# Mutating a nanobody against a gamma carbonic anhydrase family protein

The target is a gamma carbonic anhydrase family protein from Actinomycetota.

Target sequence: MTEDLATIVGRGCTIGHLAHLEGCTVEDEALVGTGSIVLHEAVIGARALVGAGAVVPGRMHVPPGSMALGTPAKIREGVDTDPLILPGVKTYISRGRTFREQMRRID

Starting nanobody, numbered sequentially along the chain: QVQLQESGGGLVQAGGSLRLSCVASGRISDSYKMVWFRQAPGKERKFVAAIRRENPVYAESVKGRFTISRDNAKNTVHLQMNSLKPEDTAVYYCHSLDLYNEEEYWGKGTQVTVSS

Modelled complex:
């Protein structure tokens, strides 16, 4: 039997349709895009964005407020991830569930 | 619309190798992420490997033993599985996702059984 790591999702997160989360931590107010994959022991920092379809490798730490895009995901930091230069942000979050006022295991 | 068909599964002794193939029928650009998942009896489906364009990603449990590759000309993705272990026993599924339409495509799966 596996010693499965819990997937932990903080407050106010949006988890897009068809996202696959496997033993990772998603900190408060982060957005995980449609169809993305976030692997074991990865950390998605507070208010960070995982782009639609991205694959975040295991143990990757996406800094707070940054973006992770692509397969494998690459990190874009700071003002470089300004929503004004990323016009597809709404496309990344098509049908998500917002987690409110909780940090909990999902499964 | 896309249909995926896996092949190459079978019974193999521990330490052996198998090569899985997933052929897509229909239009798939190489910008689509192609993914292998596996599901052991009684367990949840787990990520194995993904490739988009030329860039692979692996689950830690298979890194160094499995290699995912893509044949640009044939809409085919391969999974070379070396140094197989009994814990690799599972049905292996090929998966793709159309982000514009939010549609998943899954193959029927191919059984891999690794005996001691």
């Amino acid at each position: 039997m596996t010693e499965d790591l819990a997937t932990i999702v903080g407050r106010g997160c949006t988890i897009g349709h068809l996202a696959h989360l496997e033993g990772c931590t998603v900190e408060d107010e982060a957005l995980v895009g449609t169809g993305s994959i976030v692997l074991h022991e990865a950390v998605i920092g507070a208010r960070a964005l995982v782009g639609a379809g991205a694959v975040v490798p295991g143990r990757m730490h996406v800094p707070p407020g940054s973006m992770a895009l692509g397969t494998p995901a690459k990190i874009r930091e700071g003002v470089d991830t300004d929503p004004l230069i990323l016009p597809g942000v709404k496309t990344y979050i098509s049908r998500g569930r917002t987690f409110r006022e909780q940090m909990r295991r999902i499964d | 619309q896309v249909q995926l068909q896996e092949s190459g599964g079978g019974l193999v002794q521990a330490g052996g190798s198998l090569r899985l193939s997933c052929v897509a029928s229909g239009r798939i650009s190489d910008s689509y992420k192609m993914v292998w998942f596996r599901q052991a009896p009684g367990k949840e489906r787990k990520f194995v490997a993904a490739i988009r364009r030329e860039n692979p990603v692996y689950a830690e449990s298979v890194k160094g033993r499995f290699t995912i590759s893509r044949d640009n000309a044939k809409n085919t993705v391969h999974l070379q599985m070396n140094s197989l272990k009994p814990e690799d026993t599972a049905v292996y599924y090929c998966h793709s996702l159309d982000l514009y339409n939010e549609e998943e495509y899954w193959g029927k799966g191919t059984q891999v059984t690794v005996s001691s």

All structures and outcomes described here come from computation, and none has been measured experimentally.

## Trial 1

The nanobody takes three mutations, V to S at position 57, Y to L at position 58 and L to Y at position 97, and the modelled interface deteriorates sharply. In the starting design, V57 in CDR2 nestles among target V55, P57, T71 and P72, while Y58 only grazes target L39. L97 in CDR3 rests on target G35.

The variant cannot be placed reliably on the target. A small polar serine would plausibly suit that largely nonpolar patch poorly, but its effect cannot be separated from the other two.

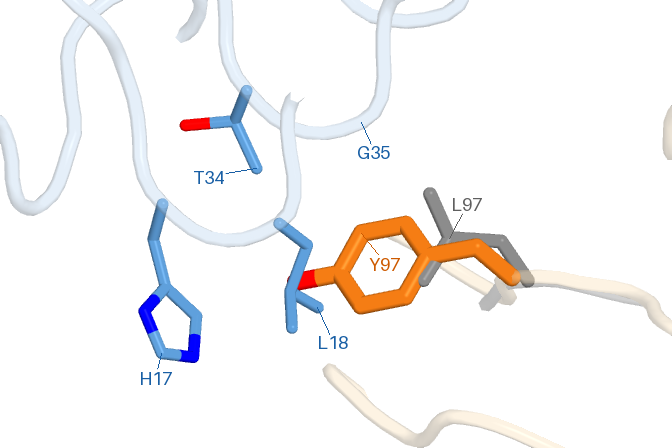
L to Y at position 97, overlaid on the earlier pose, with the old side chain gray, the new one orange and target H17, L18, T34 and G35 blue. The close-ups each come from a single predicted structure, whose polar contacts are dashed; the text counts only contacts that most of the models share.

## Trial 2

With I to M at position 51 of the starting design, the modelled interface deteriorates badly. This CDR2 isoleucine only brushes target T71, yet the methionine variant has no dependable pose. So marginal a contact does not explain the loss, though the branched side chain may help shape the loop.

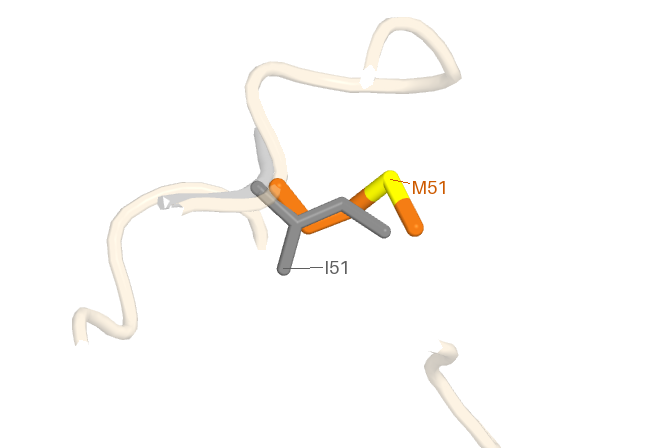
I to M at position 51, overlaid on the earlier pose, with no target residue near enough to draw.

## Trial 3

Changing V to W at position 57 makes the modelled interface deteriorate severely. Valine fits against target V55, P57, T71 and P72, whereas tryptophan yields no convincing complex. Both are hydrophobic, so I suspect shape: the indole is probably too large for the space beside the target's prolines.

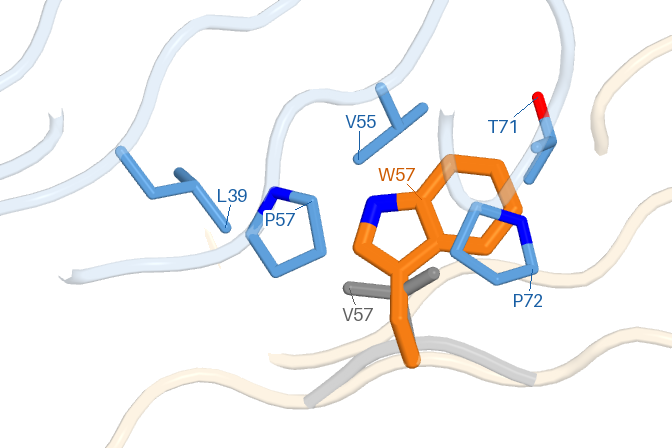
V to W at position 57, superimposed on the earlier pose beside target L39, V55, P57, T71 and P72.

## Trial 4

The mutation is V to A at position 35, in CDR1, and the modelled interface deteriorates steeply. Binder V35 lies against target I37, and once it is shortened the nanobody's placement becomes uncertain. Alanine may leave a gap where valine makes a close hydrophobic contact.

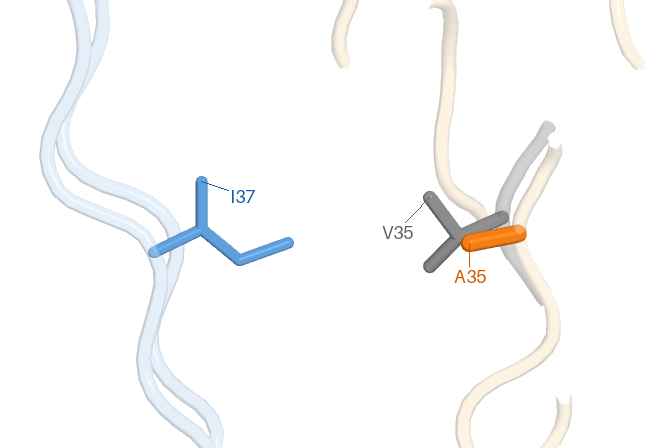
V to A at position 35, next to target I37.

## Trial 5

After R to F at position 52, in CDR2, the modelled interface deteriorates greatly. The arginine leans on target T71, and the variant gives no trustworthy pose for comparison. A flexible, charged side chain becomes a rigid aromatic one, but there is no salt bridge to the target to lose here, and the contacts leave the result unexplained.

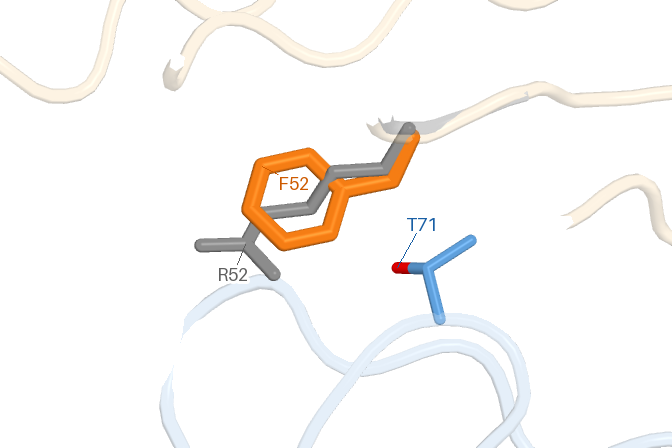
R to F at position 52, laid onto the earlier pose near target T71.

## Trial 6

This trial combines K to S at position 33, V to I at position 57 and E to Y at position 104, and the modelled interface deteriorates drastically. Binder K33 in CDR1 hydrogen-bonds to the backbone of target G35 and lies along target I37, G53 and V55. Binder V57 occupies the patch around target P57 and P72, and E104 in CDR3 meets target L18.

No reliable arrangement emerges for the variant. Serine probably lacks the reach for lysine's hydrogen bond, although any of the three mutations could be responsible. The starting sequence remains the best design so far.

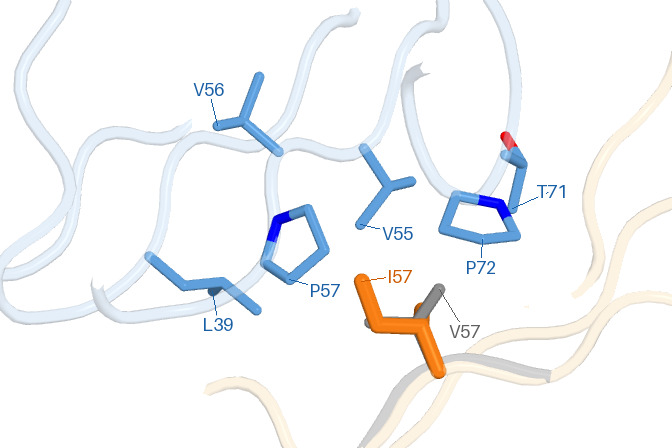
V to I at position 57, overlaid on the earlier pose among target L39, V55, V56, P57, T71 and P72.

## Trial 7

With K to R at position 33, the modelled interface improves. Arginine keeps the hydrogen bond to the backbone of target G35 and the packing against target I37 and V55, and it now also hydrogen-bonds to the backbone of target G53.

Glycines leave the main chain accessible, and the broad guanidinium group seems better able to bridge these two than lysine's single amino group. R33 is carried forward.

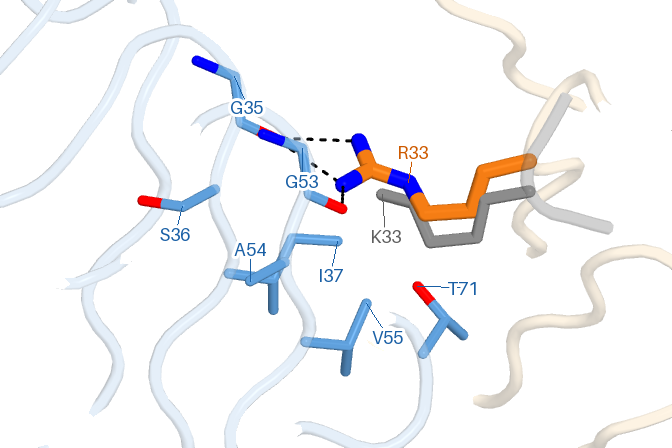
K to R at position 33, with target residues including G35, I37, G53 and V55.

## Trial 8

The modelled interface improves when N to D at position 55 is added. Both side chains only skim target T71 and P72 from CDR2. Elsewhere, binder V57 loses its packing with target T71, and binder L99 with target T34.

These contacts do not account for the gain. Aspartate adds a negative charge with little change in size, which might influence the loop's conformation. D55 joins R33 in the best design so far.

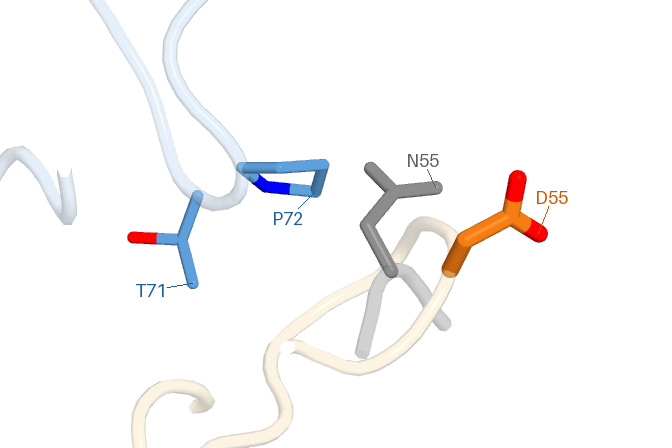
N to D at position 55, beside target T71 and P72.

## Trial 9

Here D to S at position 30, R to K at position 53 and L to F at position 97 come together, and the modelled interface deteriorates. Binder positions 30 and 53 have no lasting target contact before or after. F97 extends beyond leucine's contact with target G35 to reach T34 and G53, while binder L99 loses target G53 and binder D55 settles against target P72.

The ring may be competing with its CDR3 neighbour for the same surface, but this trial cannot assign the loss to one mutation.

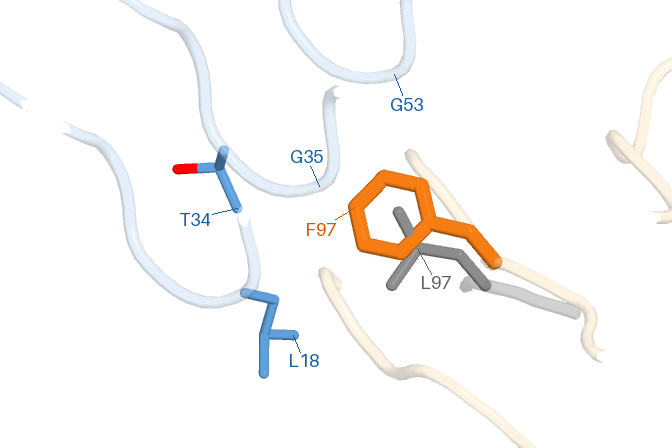
L to F at position 97, with target L18, T34, G35 and G53.

## Trial 10

Under E to P at position 54, D to S at position 55 and L to I at position 97, the modelled interface deteriorates sharply. Binder E54 and D55 had glancing contacts with target T71 and P72, and L97 sat on target G35. The variant finds no credible pose.

Proline could distort CDR2, serine removes the aspartate's charge, and isoleucine branches closer to the backbone than leucine does. Which of these matters is unresolved.

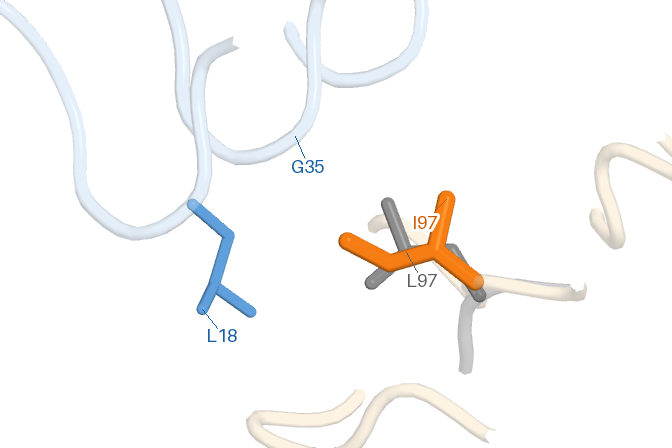
L to I at position 97, superimposed on the earlier pose near target L18 and G35.

## Trial 11

The mutations are I to N at position 28, R to F at position 52 and P to T at position 56, and the modelled interface improves. Binder position 28 makes no steady contact in either form. F52 lies against target T71 as arginine did, and T56 gains a faint touch on target P72. Binder V57 regains target T71, and binder L99 regains target T34.

The same phenylalanine was very damaging in trial 5, so its effect appears to depend on the surrounding sequence. Replacing the proline may let CDR2 accommodate the ring, but R33 and D55 are also new since then. All three mutations are carried forward, with the credit going to the set.

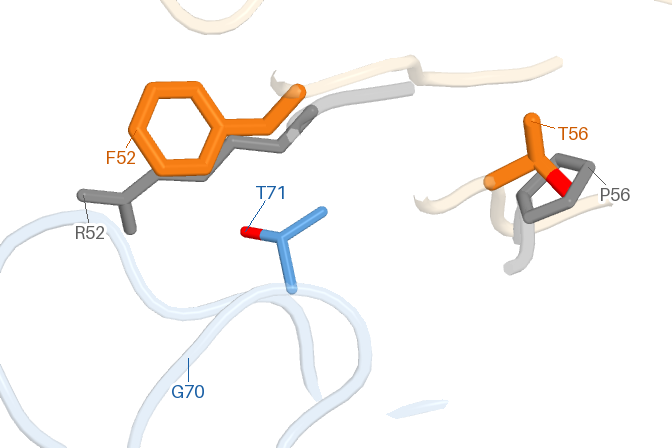
R to F at position 52 and P to T at position 56, near target G70 and T71.

## Trial 12

Combining F to E at position 52, V to L at position 57 and L to M at position 99 makes the modelled interface deteriorate severely. Beforehand, binder F52 meets target T71, V57 fills the adjoining valine and proline patch, and L99 covers target T34, A52 and G53. Afterwards the placement is too uncertain to read.

A carboxylate at one packing site and altered shapes at the others could each contribute. Every variant that replaces V57 has fared badly, although only tryptophan was tested alone.

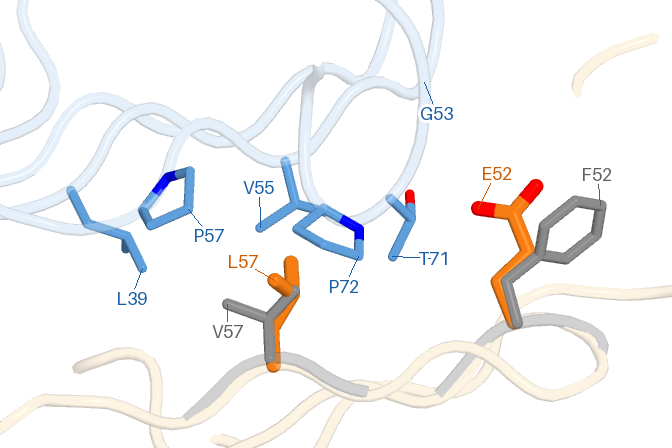
V to L at position 57 and F to E at position 52, overlaid on the earlier pose with target L39, G53, V55, P57, T71 and P72.

## Trial 13

On its own, L to F at position 97 leaves the modelled interface essentially unchanged. The ring keeps target G35 and adds T34 and G53, exactly the residues that binder L99 gives up. The larger side chain seems to redistribute packing within CDR3 for no net benefit, and L97 stays.

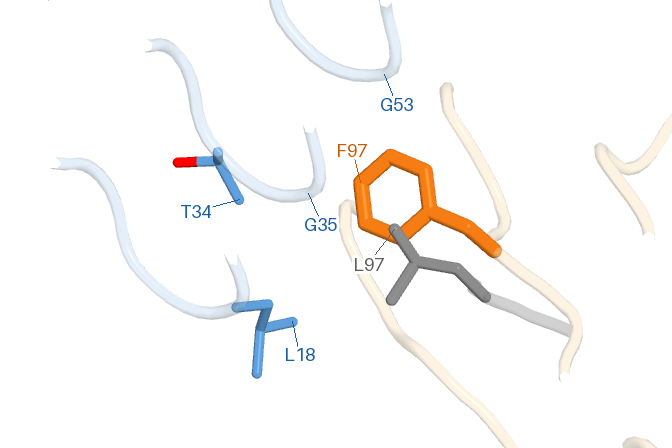
L to F at position 97, beside target L18, T34, G35 and G53.

## Trial 14

The modelled interface holds about level with L to I at position 99. Leucine spans target T34, A52 and G53, whereas isoleucine retains only A52. This suggests that the wider reach is dispensable, at least while a hydrophobic side chain still meets that alanine. L99 is kept.

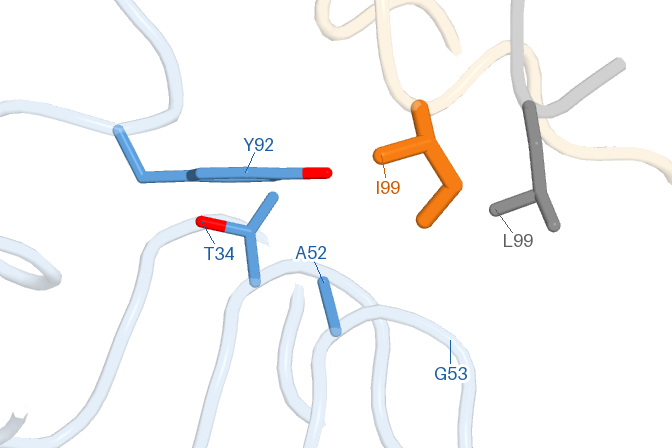
L to I at position 99, with target T34, A52, G53 and Y92.

## Trial 15

With D to H at position 55, the modelled interface deteriorates greatly. In the best design so far, D55 rests against target P72; the histidine variant has no well-defined pose. Asparagine and aspartate are both accommodated here, so the ring's bulk is a likelier problem than the loss of charge alone.

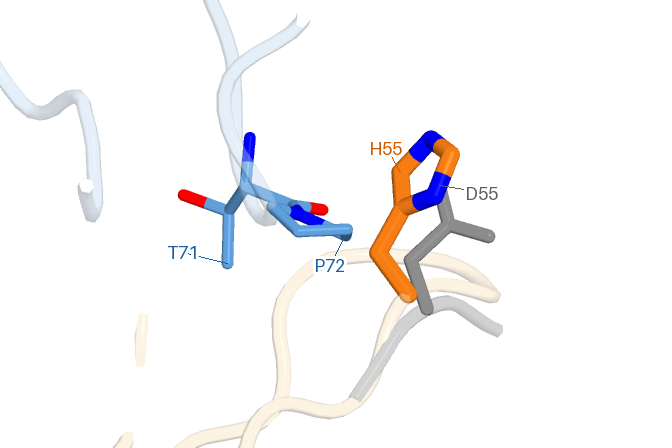
D to H at position 55, laid onto the earlier pose beside target T71 and P72.

## Trial 16

Changing Y to E at position 100 makes little difference to the modelled interface. Neither side chain engages the target consistently, although this CDR3 position is next to binder L99. That probably explains why so large a chemical change is tolerated. The tyrosine stays.

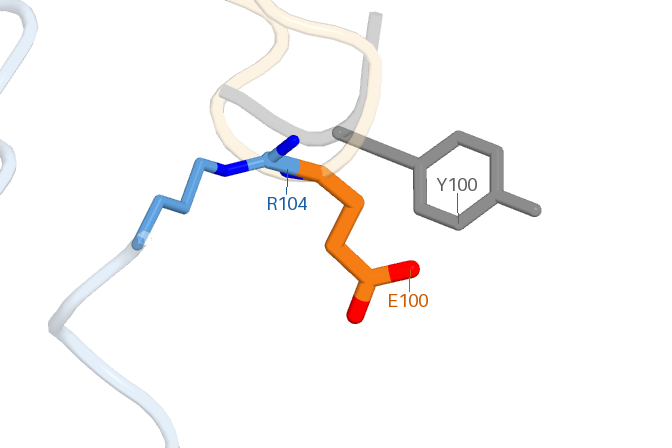
Y to E at position 100, with target R104.

## Trial 17

After R to K at position 53, the modelled interface is much the same. The mutation preserves a positive charge in CDR2, and neither residue makes a persistent target contact. It is not carried forward.

Two mutations from trial 9 have now proved neutral alone. That loss might reflect position 30 or the combination, but the background has changed in between.

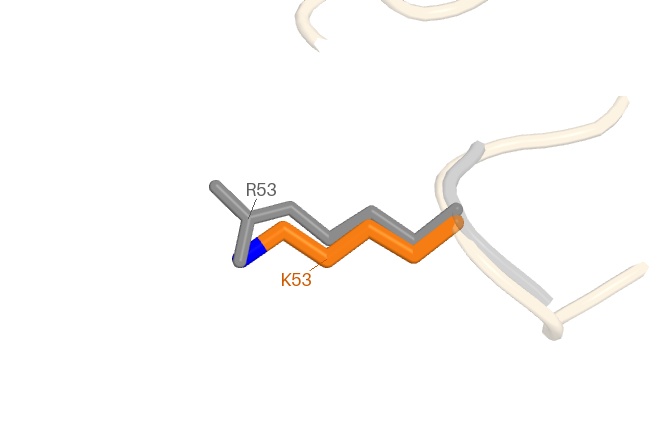
R to K at position 53, with no target residue close enough to show.

## Trial 18

The mutation S to F at position 29, in CDR1, leaves the modelled interface about where it was. Neither residue holds a contact with the target. A salt bridge appears elsewhere, between binder K43 and target D4, but comes with no overall gain, and S29 is retained.

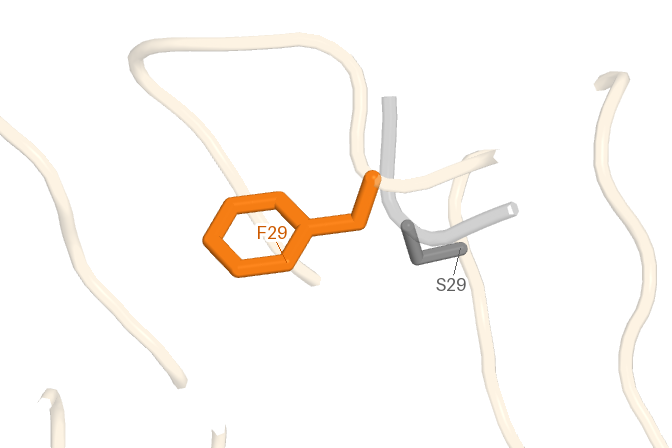
S to F at position 29, with the old binder laid onto the new pose and no target residue near enough to draw.

## Trial 19

With F to L at position 52, the modelled interface shows no appreciable change. Leucine sits against target T71 just as phenylalanine does, so in this background a nonpolar side chain seems sufficient without an aromatic ring. F52 remains.

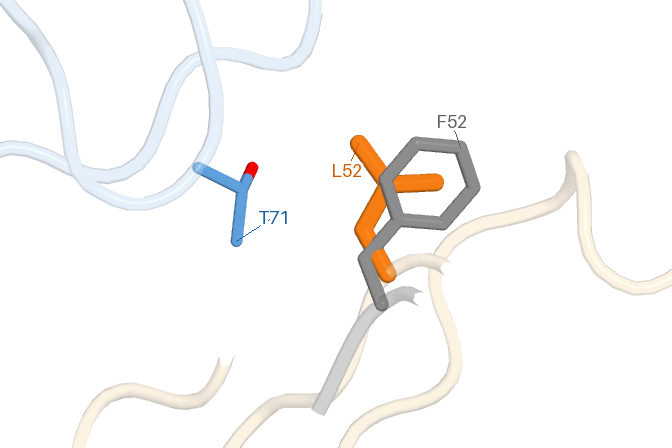
F to L at position 52, against target T71.

## The final design and what the target wants

The best design overall comes from trial 11, and its modelled interface is confidently predicted and greatly improved over the start. It carries I to N at position 28, K to R at position 33, R to F at position 52, N to D at position 55 and P to T at position 56.

Final sequence: QVQLQESGGGLVQAGGSLRLSCVASGRNSDSYRMVWFRQAPGKERKFVAAIFREDTVYAESVKGRFTISRDNAKNTVHLQMNSLKPEDTAVYYCHSLDLYNEEEYWGKGTQVTVSS

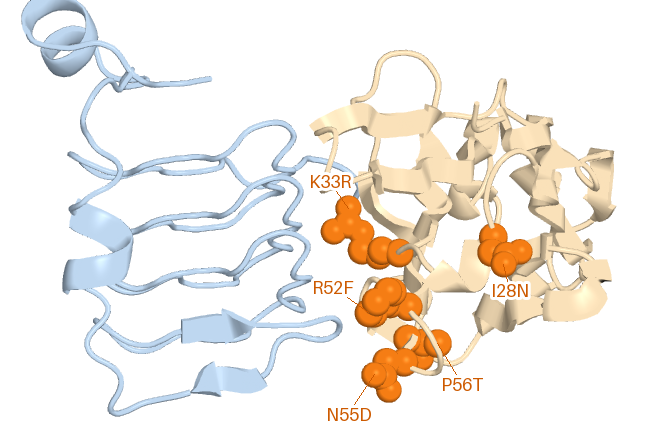
The final complex, with the target pale blue, the binder pale orange and the side chains that differ from the start as orange spheres.

On this surface of target loops, the predictions favor backbone hydrogen bonds surrounded by closely fitted nonpolar side chains. Arginine at binder position 33 bridges target G35 and G53, while valines at positions 35 and 57 meet target I37 and the patch of V55, P57, T71 and P72, respectively. Aspartate is preferred at position 55, beside target P72. Phenylalanine or leucine serves at position 52 in the final sequence, although phenylalanine is not tolerated in the starting one.

The binder's framework contributes contacts that no trial tests. F37 meets target H20, and K46 forms a salt bridge with target D4. F47 covers target I37, L39 and V55 and makes a backbone hydrogen bond to target E22. In CDR3, E102 and E104 reach target H17 and L18, while L97 and L99 share the surface around target G35 and A52, where phenylalanine at 97 or isoleucine at 99 does about as well.

The predictions offer no gain from the single mutations at binder positions 29, 53 and 100, which lack steady contacts. They argue against shrinking V35, putting methionine at position 51, or placing a bulky ring at position 55 or 57.